A helix that displays methionine and leucine among glutamines and charged residues poses a mixed chemical problem: a binder has to cover greasy, flexible side chains while leaving the polar groups between them with hydrogen-bond partners or water. Such was the site on this target, a DUF4168 domain-containing protein from Thiomicrospira, and the binder was a nanobody. All structures and outcomes here were computed, so any gain or loss in binding is a prediction that no experiment has checked.

Target sequence: MKLWMAALALSGGMMTTQVALAHNHTAPVSAETSAMPSDADVDLFAQSIINVENLKQKYQMDLMQMPEAEVTEQLLEEVNARFEQEAIALIEKEGMSVEKYGEMIGLLQQNPEFLAKVQQRVDALQ

Starting nanobody, numbered sequentially along the chain: QVQLVESGGGLVQAGGSLRLSCAASGSIFSDAVIGWYRQAPGKQRDFLAVITSGGSTKYADSVKGRFTISRDNAKNTAYLQMNSLKVEDTAVYYCAALLLSIGGKVYWGQGTQVTVSS

Predicted structure:
């Protein structure tokens, strides 16, 4: 499975949960350690990518077997929305928040070292 | 925008074989699911086979064991190997592509004629 930024991103129905409140604890933010997620987070992310991609392929295969007249633009919009809802559920069931998944997708798009690490982990899980 | 062009059709005797090709232009072939369909004169377009980007396949019962779908993502091409052809396999054969993402759409080729003679 090769990682593609557009293929891994959920469309505009993706919900990011905003944690509105910071605790009164002092947060040291001068560290550069924010550049690489932990190995445990990489494992959860890689499994979530696999689960979401498998779900996408199932929906696509089912659509392609339907009578041509039934595959309307409206149906494709409805199926895409259902796919997004179920993908969110799969991510959360794996133990990763949708917000964290979205952040790691963003990092994947911006950081070649992270992309290589995730690709290696996805390859290992298959 | 994706464009699909089928090739490899023609006249073949019953019991023979043909290999159809579906060449894609555009940037999304490797992510797309690809299907093969056919339409005989006076009939609706029938599903034959589908292959996902990951290589999983499914076939209509009428062609299982005789037809094989495959893909070569490096060449942006899908194939339909048709063996043990029968006169009732005579039809125009179409490929189609779908990527379920923002603005998902089914793209169709123009078709290629397969004629099986007895």

At the outset, the binder's CDR2 lay against target Gln57 and Met61, while CDR1 and CDR3 met Gln60 and Met64. The framework reached Met64, Gln65 and Glu68. Each design was made from, and compared with, the best so far, called the reference.

The first design combined S30H, K58L and S101T, and it ranked lower. Binder Lys58 had packed against target Met61 and Gln65, whereas neither serine had a stable contact. Losing the long lysine side chain may have mattered, but the model could not place this binder reliably, and the replacements could not be separated.

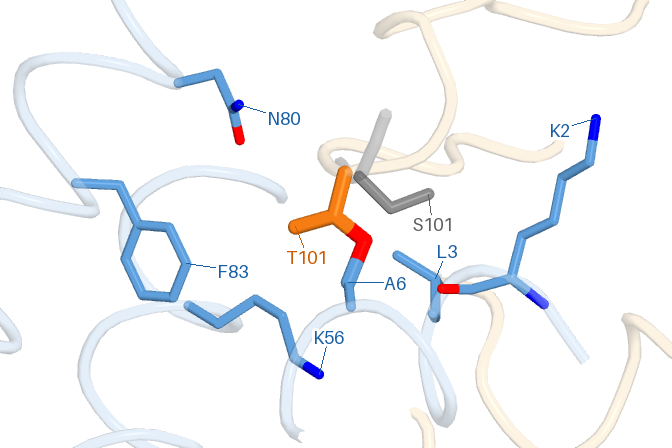
S101T near target Lys56, Asn80 and Phe83, with the old side chain gray, the new one orange and target residues blue. Throughout, dashed lines are the polar contacts of just the one model drawn; the discussion ignores those that don't recur across predictions.

With S56G, L98V and V106I, the design ranked far lower. Binder Leu98 in CDR3 had rested on target Gln60, Leu63 and Met64, while the other two positions only grazed the target. A shorter valine might fail to reach that surface, although no dependable pose emerged to check this.

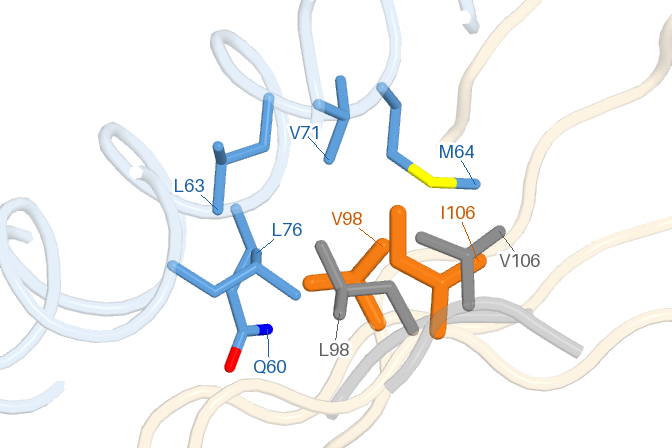
L98V and V106I beside target Leu63, Met64 and Val71.

L100M alone also ranked far lower. The CDR3 leucine had packed on target Gln60 and hydrogen-bonded to it through its backbone; with methionine, the binding mode became uncertain. Both are hydrophobic, so the leucine's compact, branched shape was probably what counted.

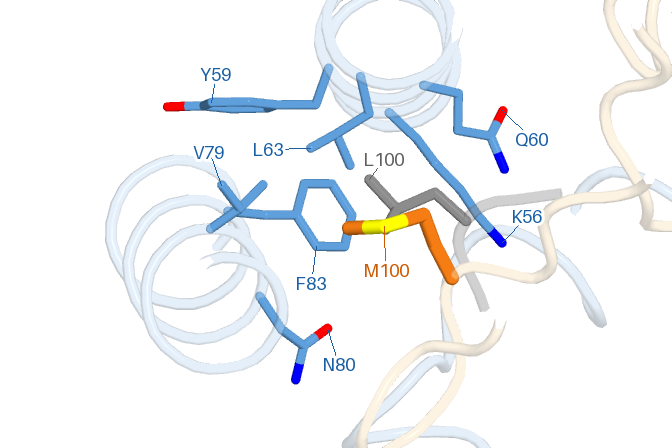
L100M among target Tyr59, Gln60, Val79 and Phe83.

Together, S30L, S56W and V106Y left the ranking about level. The tryptophan spread over target Asn54, Gln57, Lys58 and Met61. The tyrosine packed on Met64, Glu68 and Val71 and hydrogen-bonded to the Leu63 backbone, while the leucine found no steady partner. However, the pose shifted: CDR2 rearranged its hydrogen bonds, and binder Leu100 lost its backbone bond to Gln60. The gains may simply have offset the losses, and the reference stayed.

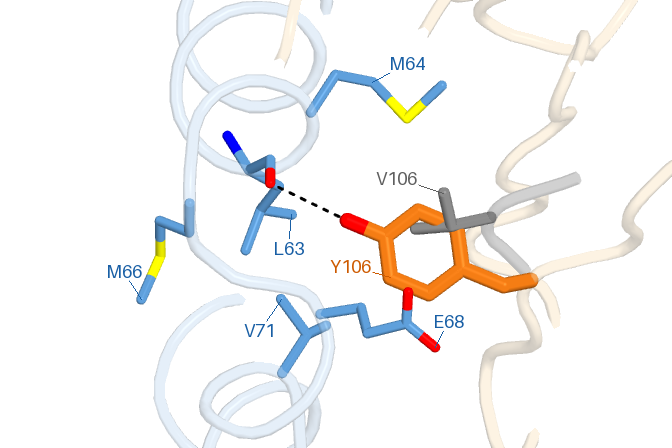
V106Y beside target Leu63, Met64, Glu68 and Val71.

The CDR2 pair T52V and S53R ranked far lower. Both original residues had hydrogen-bonded to target Gln57, and Thr52 had also packed on it and on Met61. Removing both hydroxyls plausibly left the glutamine unsatisfied, though the arginine's bulk could also have interfered. The resulting pose was too uncertain to tell.

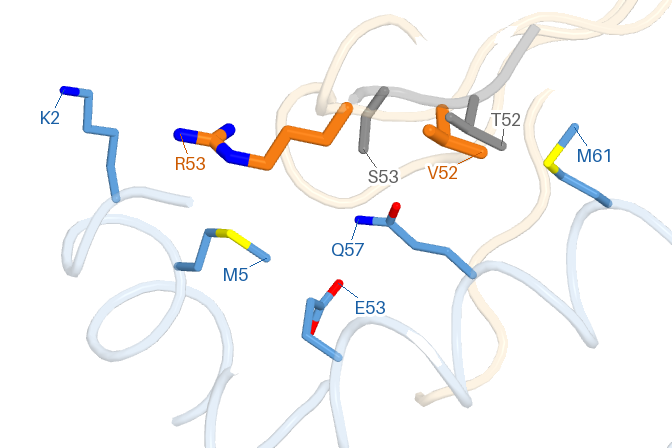
T52V and S53R near target Glu53, Gln57 and Met61.

L99F sent the design far lower and left it without a trustworthy pose. This CDR3 leucine had only brushed target Gln60, so its contacts did not explain the result. The rigid ring may have disturbed the loop between binder Leu98 and Leu100.

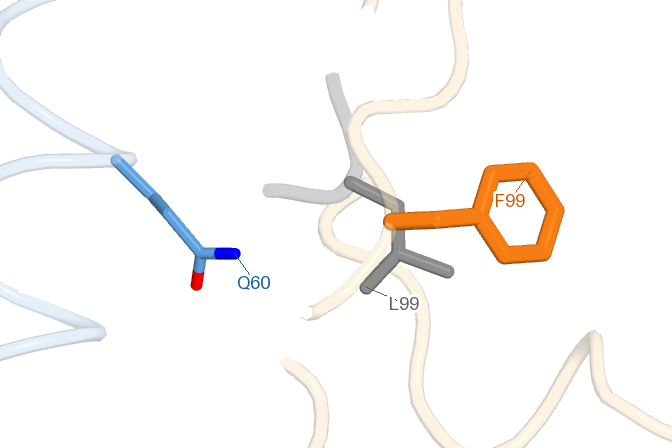
L99F next to target Gln60.

V33S ranked higher and became the reference. In CDR1, valine had packed against target Gln60 and Met64; serine gave up that packing and hydrogen-bonded to Gln60. Binder Ser101 also gained packing and a hydrogen bond at target Ala9, the bond being to its backbone. Either the hydroxyl or the smaller size could have helped.

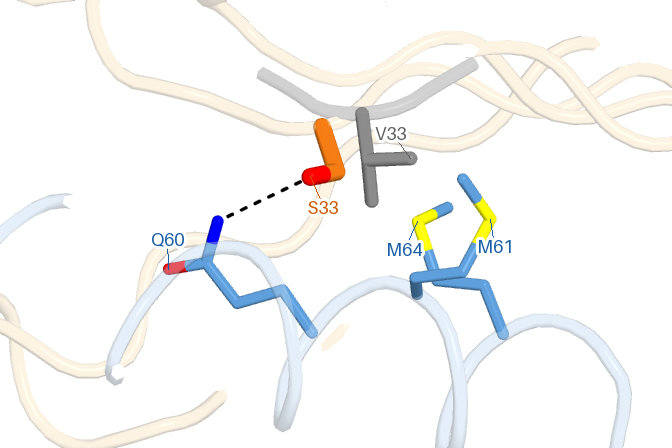
V33S beside target Gln60, Met61 and Met64.

S56M made no appreciable difference to the ranking and was not kept. Methionine packed on target Met61, which the CDR2 serine had only skimmed, and binder Leu100 picked up Val79. Contact between flexible side chains at the rim was apparently worth little.

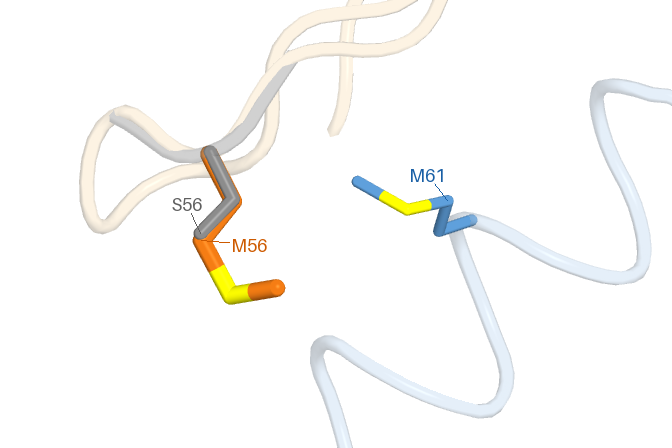
S56M next to target Met61.

A design carrying I34V and T52S ranked higher, and both replacements went forward. Binder residue 34 remained marginal to target Met64. Ser52 kept the threonine's hydrogen bond to Gln57 and its packing on Gln57 and Met61, so the methyl group seemed dispensable. Elsewhere, binder Val50 gained packing on Gln65, while Phe47 lost it on Met64 and Ser101 on Ala9. These small exchanges did not show which replacement helped.

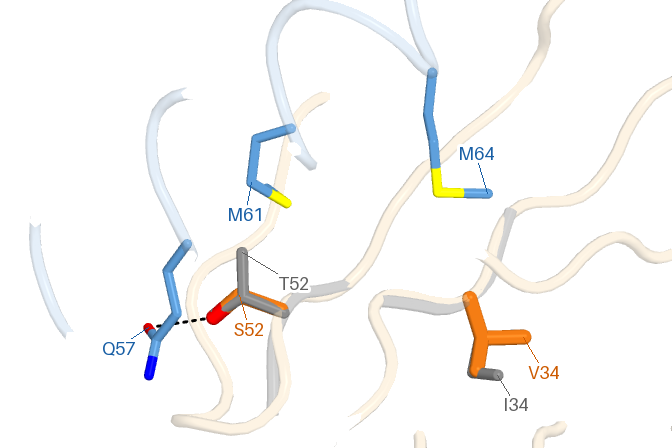
T52S and I34V near target Gln57, Met61 and Met64, with the old binder laid onto the new pose.

After S56I, the ranking was essentially unchanged. Isoleucine, like serine, hardly met target Met61, although the backbone of binder Gly54 gained a hydrogen bond to Gln57. Extra hydrophobic bulk here again brought no predicted benefit, and serine stayed.

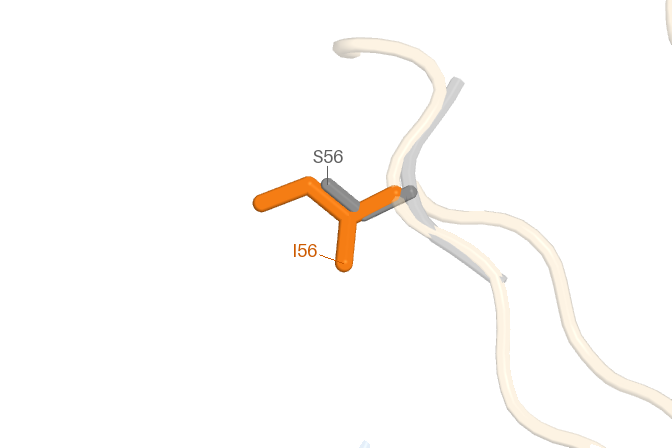
S56I, with no target residue close enough to be drawn.

I102L likewise ranked level with the reference and was dropped. The CDR3 isoleucine had glancing contact with target Asn80 and Glu84, and leucine had nothing persistent. Binder Asp31 gained a salt bridge to Lys56 but approached the like-charged Glu53, and binder Leu98 lost a backbone hydrogen bond to Gln60. These effects may have cancelled.

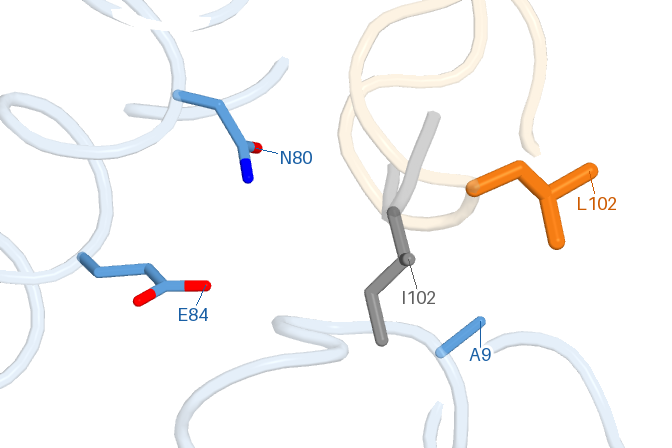
I102L near target Ala9, Asn80 and Glu84.

Combining V34I, S52D and L100M gave a design that ranked lower. Ile34 stayed peripheral, while Asp52 kept the packing but lost the serine's hydrogen bond to target Gln57, even as the binder's Ser53 backbone gained one. Leu100 had by now settled against target Tyr59, Gln60, Asn80 and Phe83; methionine retained these and added Lys56 and Val79. A poorly paired carboxylate and the floppier methionine were both plausible costs.

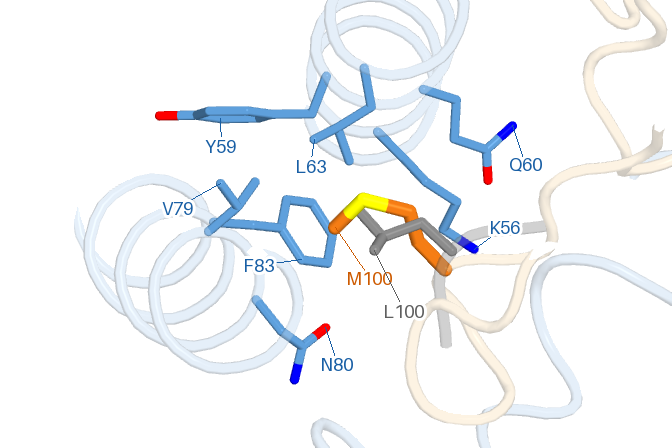
L100M among target Lys56, Tyr59, Val79, Asn80 and Phe83.

S33A ranked higher, giving a new reference. Alanine packed on target Gln60 in place of the serine's hydrogen bond. The backbone of binder Asp31 now bonded to that glutamine, while the Leu98 backbone let go. Since serine had beaten valine and alanine had beaten serine, small size looked more important than the hydroxyl.

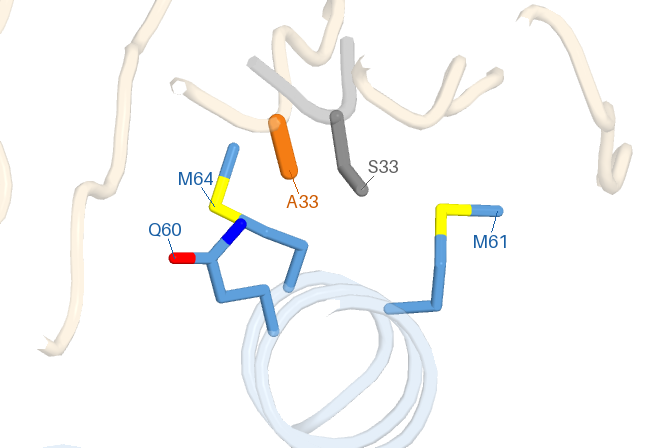
S33A beside target Gln60, Met61 and Met64.

G54L with L100F ranked far lower. Where the CDR2 glycine had just touched target Gln57, leucine packed on Met1, Glu53 and Gln57. Phenylalanine reached Lys56 and Leu63 but lost the packing on Gln60 and Asn80, along with the backbone hydrogen bond to Gln60. Binder Ser53 traded its bonds to Glu53 and Gln57 for bonds to Gln60, Ser56 bonded to Gln57, and binder Lys58 left Met61. Added bulk at either position may have pushed the loops out of register.

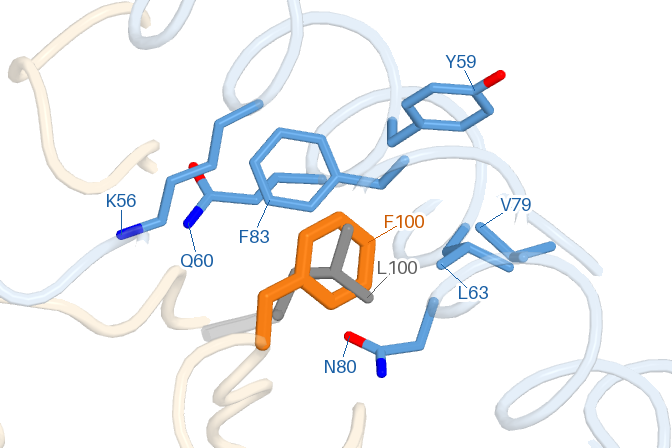
L100F among target Tyr59, Gln60, Leu63, Val79 and Phe83.

The set V34I, L99R and I102P ranked higher and was carried forward. Ile34 and Arg99 made only the faint contacts of their predecessors, with target Met64 and Gln60 respectively. Proline packed on Gly12 and Gly13, where isoleucine had lacked a steady partner, and binder Leu98 exchanged Gln60 for Leu76. Glycines leave a helix surface open to close approach, and proline may also have stiffened CDR3, but its contribution was not isolated.

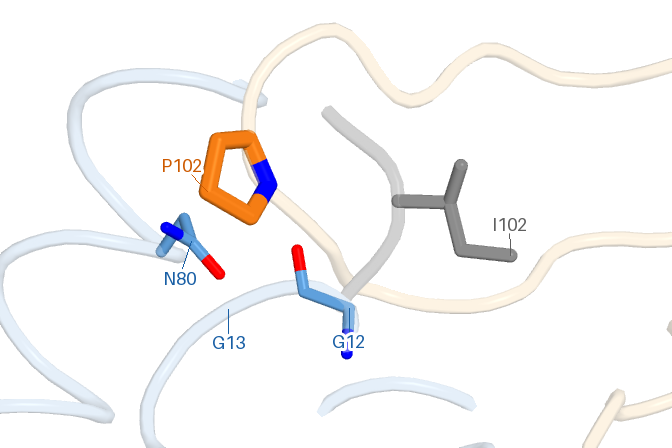
I102P near target Gly12, Gly13 and Asn80, with the old binder laid onto the new pose.

L98I ranked lower, so leucine stayed. Isoleucine kept the contacts with target Leu63, Met64 and Leu76 and added Gln60, while binder Tyr37 gained packing on Met64. Lost contact was therefore not the explanation. Branching next to the backbone, shared with the valine tried earlier, may have suited this loop position poorly.

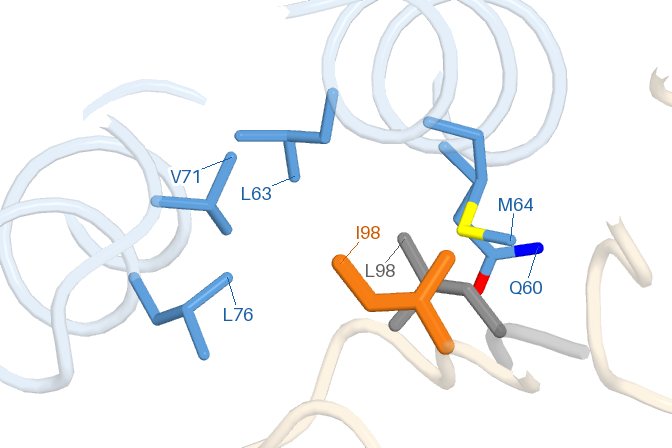
L98I among target Gln60, Leu63, Met64 and Leu76.

The best design overall thus carried V33A, T52S, L99R and I102P, with Ile34 restored. It ranked far higher than the starting nanobody, and its interface was modelled with confidence.

Final sequence: QVQLVESGGGLVQAGGSLRLSCAASGSIFSDAAIGWYRQAPGKQRDFLAVISSGGSTKYADSVKGRFTISRDNAKNTAYLQMNSLKVEDTAVYYCAALRLSPGGKVYWGQGTQVTVSS

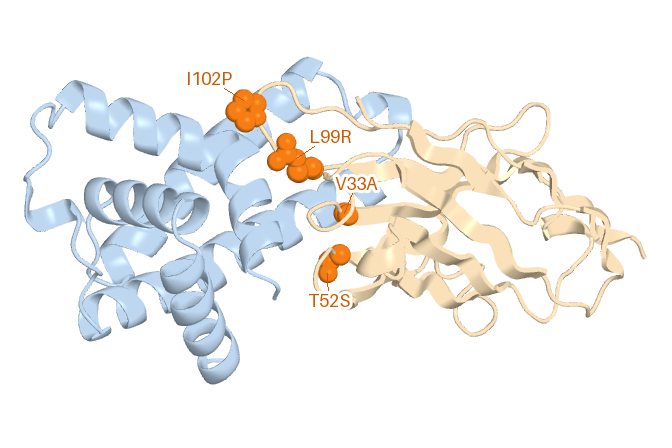
The whole final complex, with the target pale blue, the binder pale orange and side chains that differ from the start as orange spheres.

For this target, the predictions favored leucine at binder position 98, against target Leu63, Met64 and Leu76, and at 100, against Tyr59, Gln60, Val79, Asn80 and Phe83. They favored a very small side chain at 33, leaving room for Gln60, and small hydroxyl-bearing residues at 52 and 53 to pair with Gln57. Pro102 against the target's glycines and Arg99 were supported only in combination. Around this core, binder Val50 and Lys58 covered Met61 and Gln65. The framework, never varied, supplied Tyr37 to the Met64 backbone, Phe47 to Gln65, and Arg45 and Trp108 to Glu68.

The predictions argued against isoleucine at 98, methionine at 100 and phenylalanine at 99. Less certainly, they disfavored losing the CDR2 hydroxyls or Lys58, or crowding positions 54 and 100, and larger residues at 56 offered nothing. Predicted binding seemed to depend on side chains of the right size and shape around Gln57, Gln60 and Met64 more than on additional contact.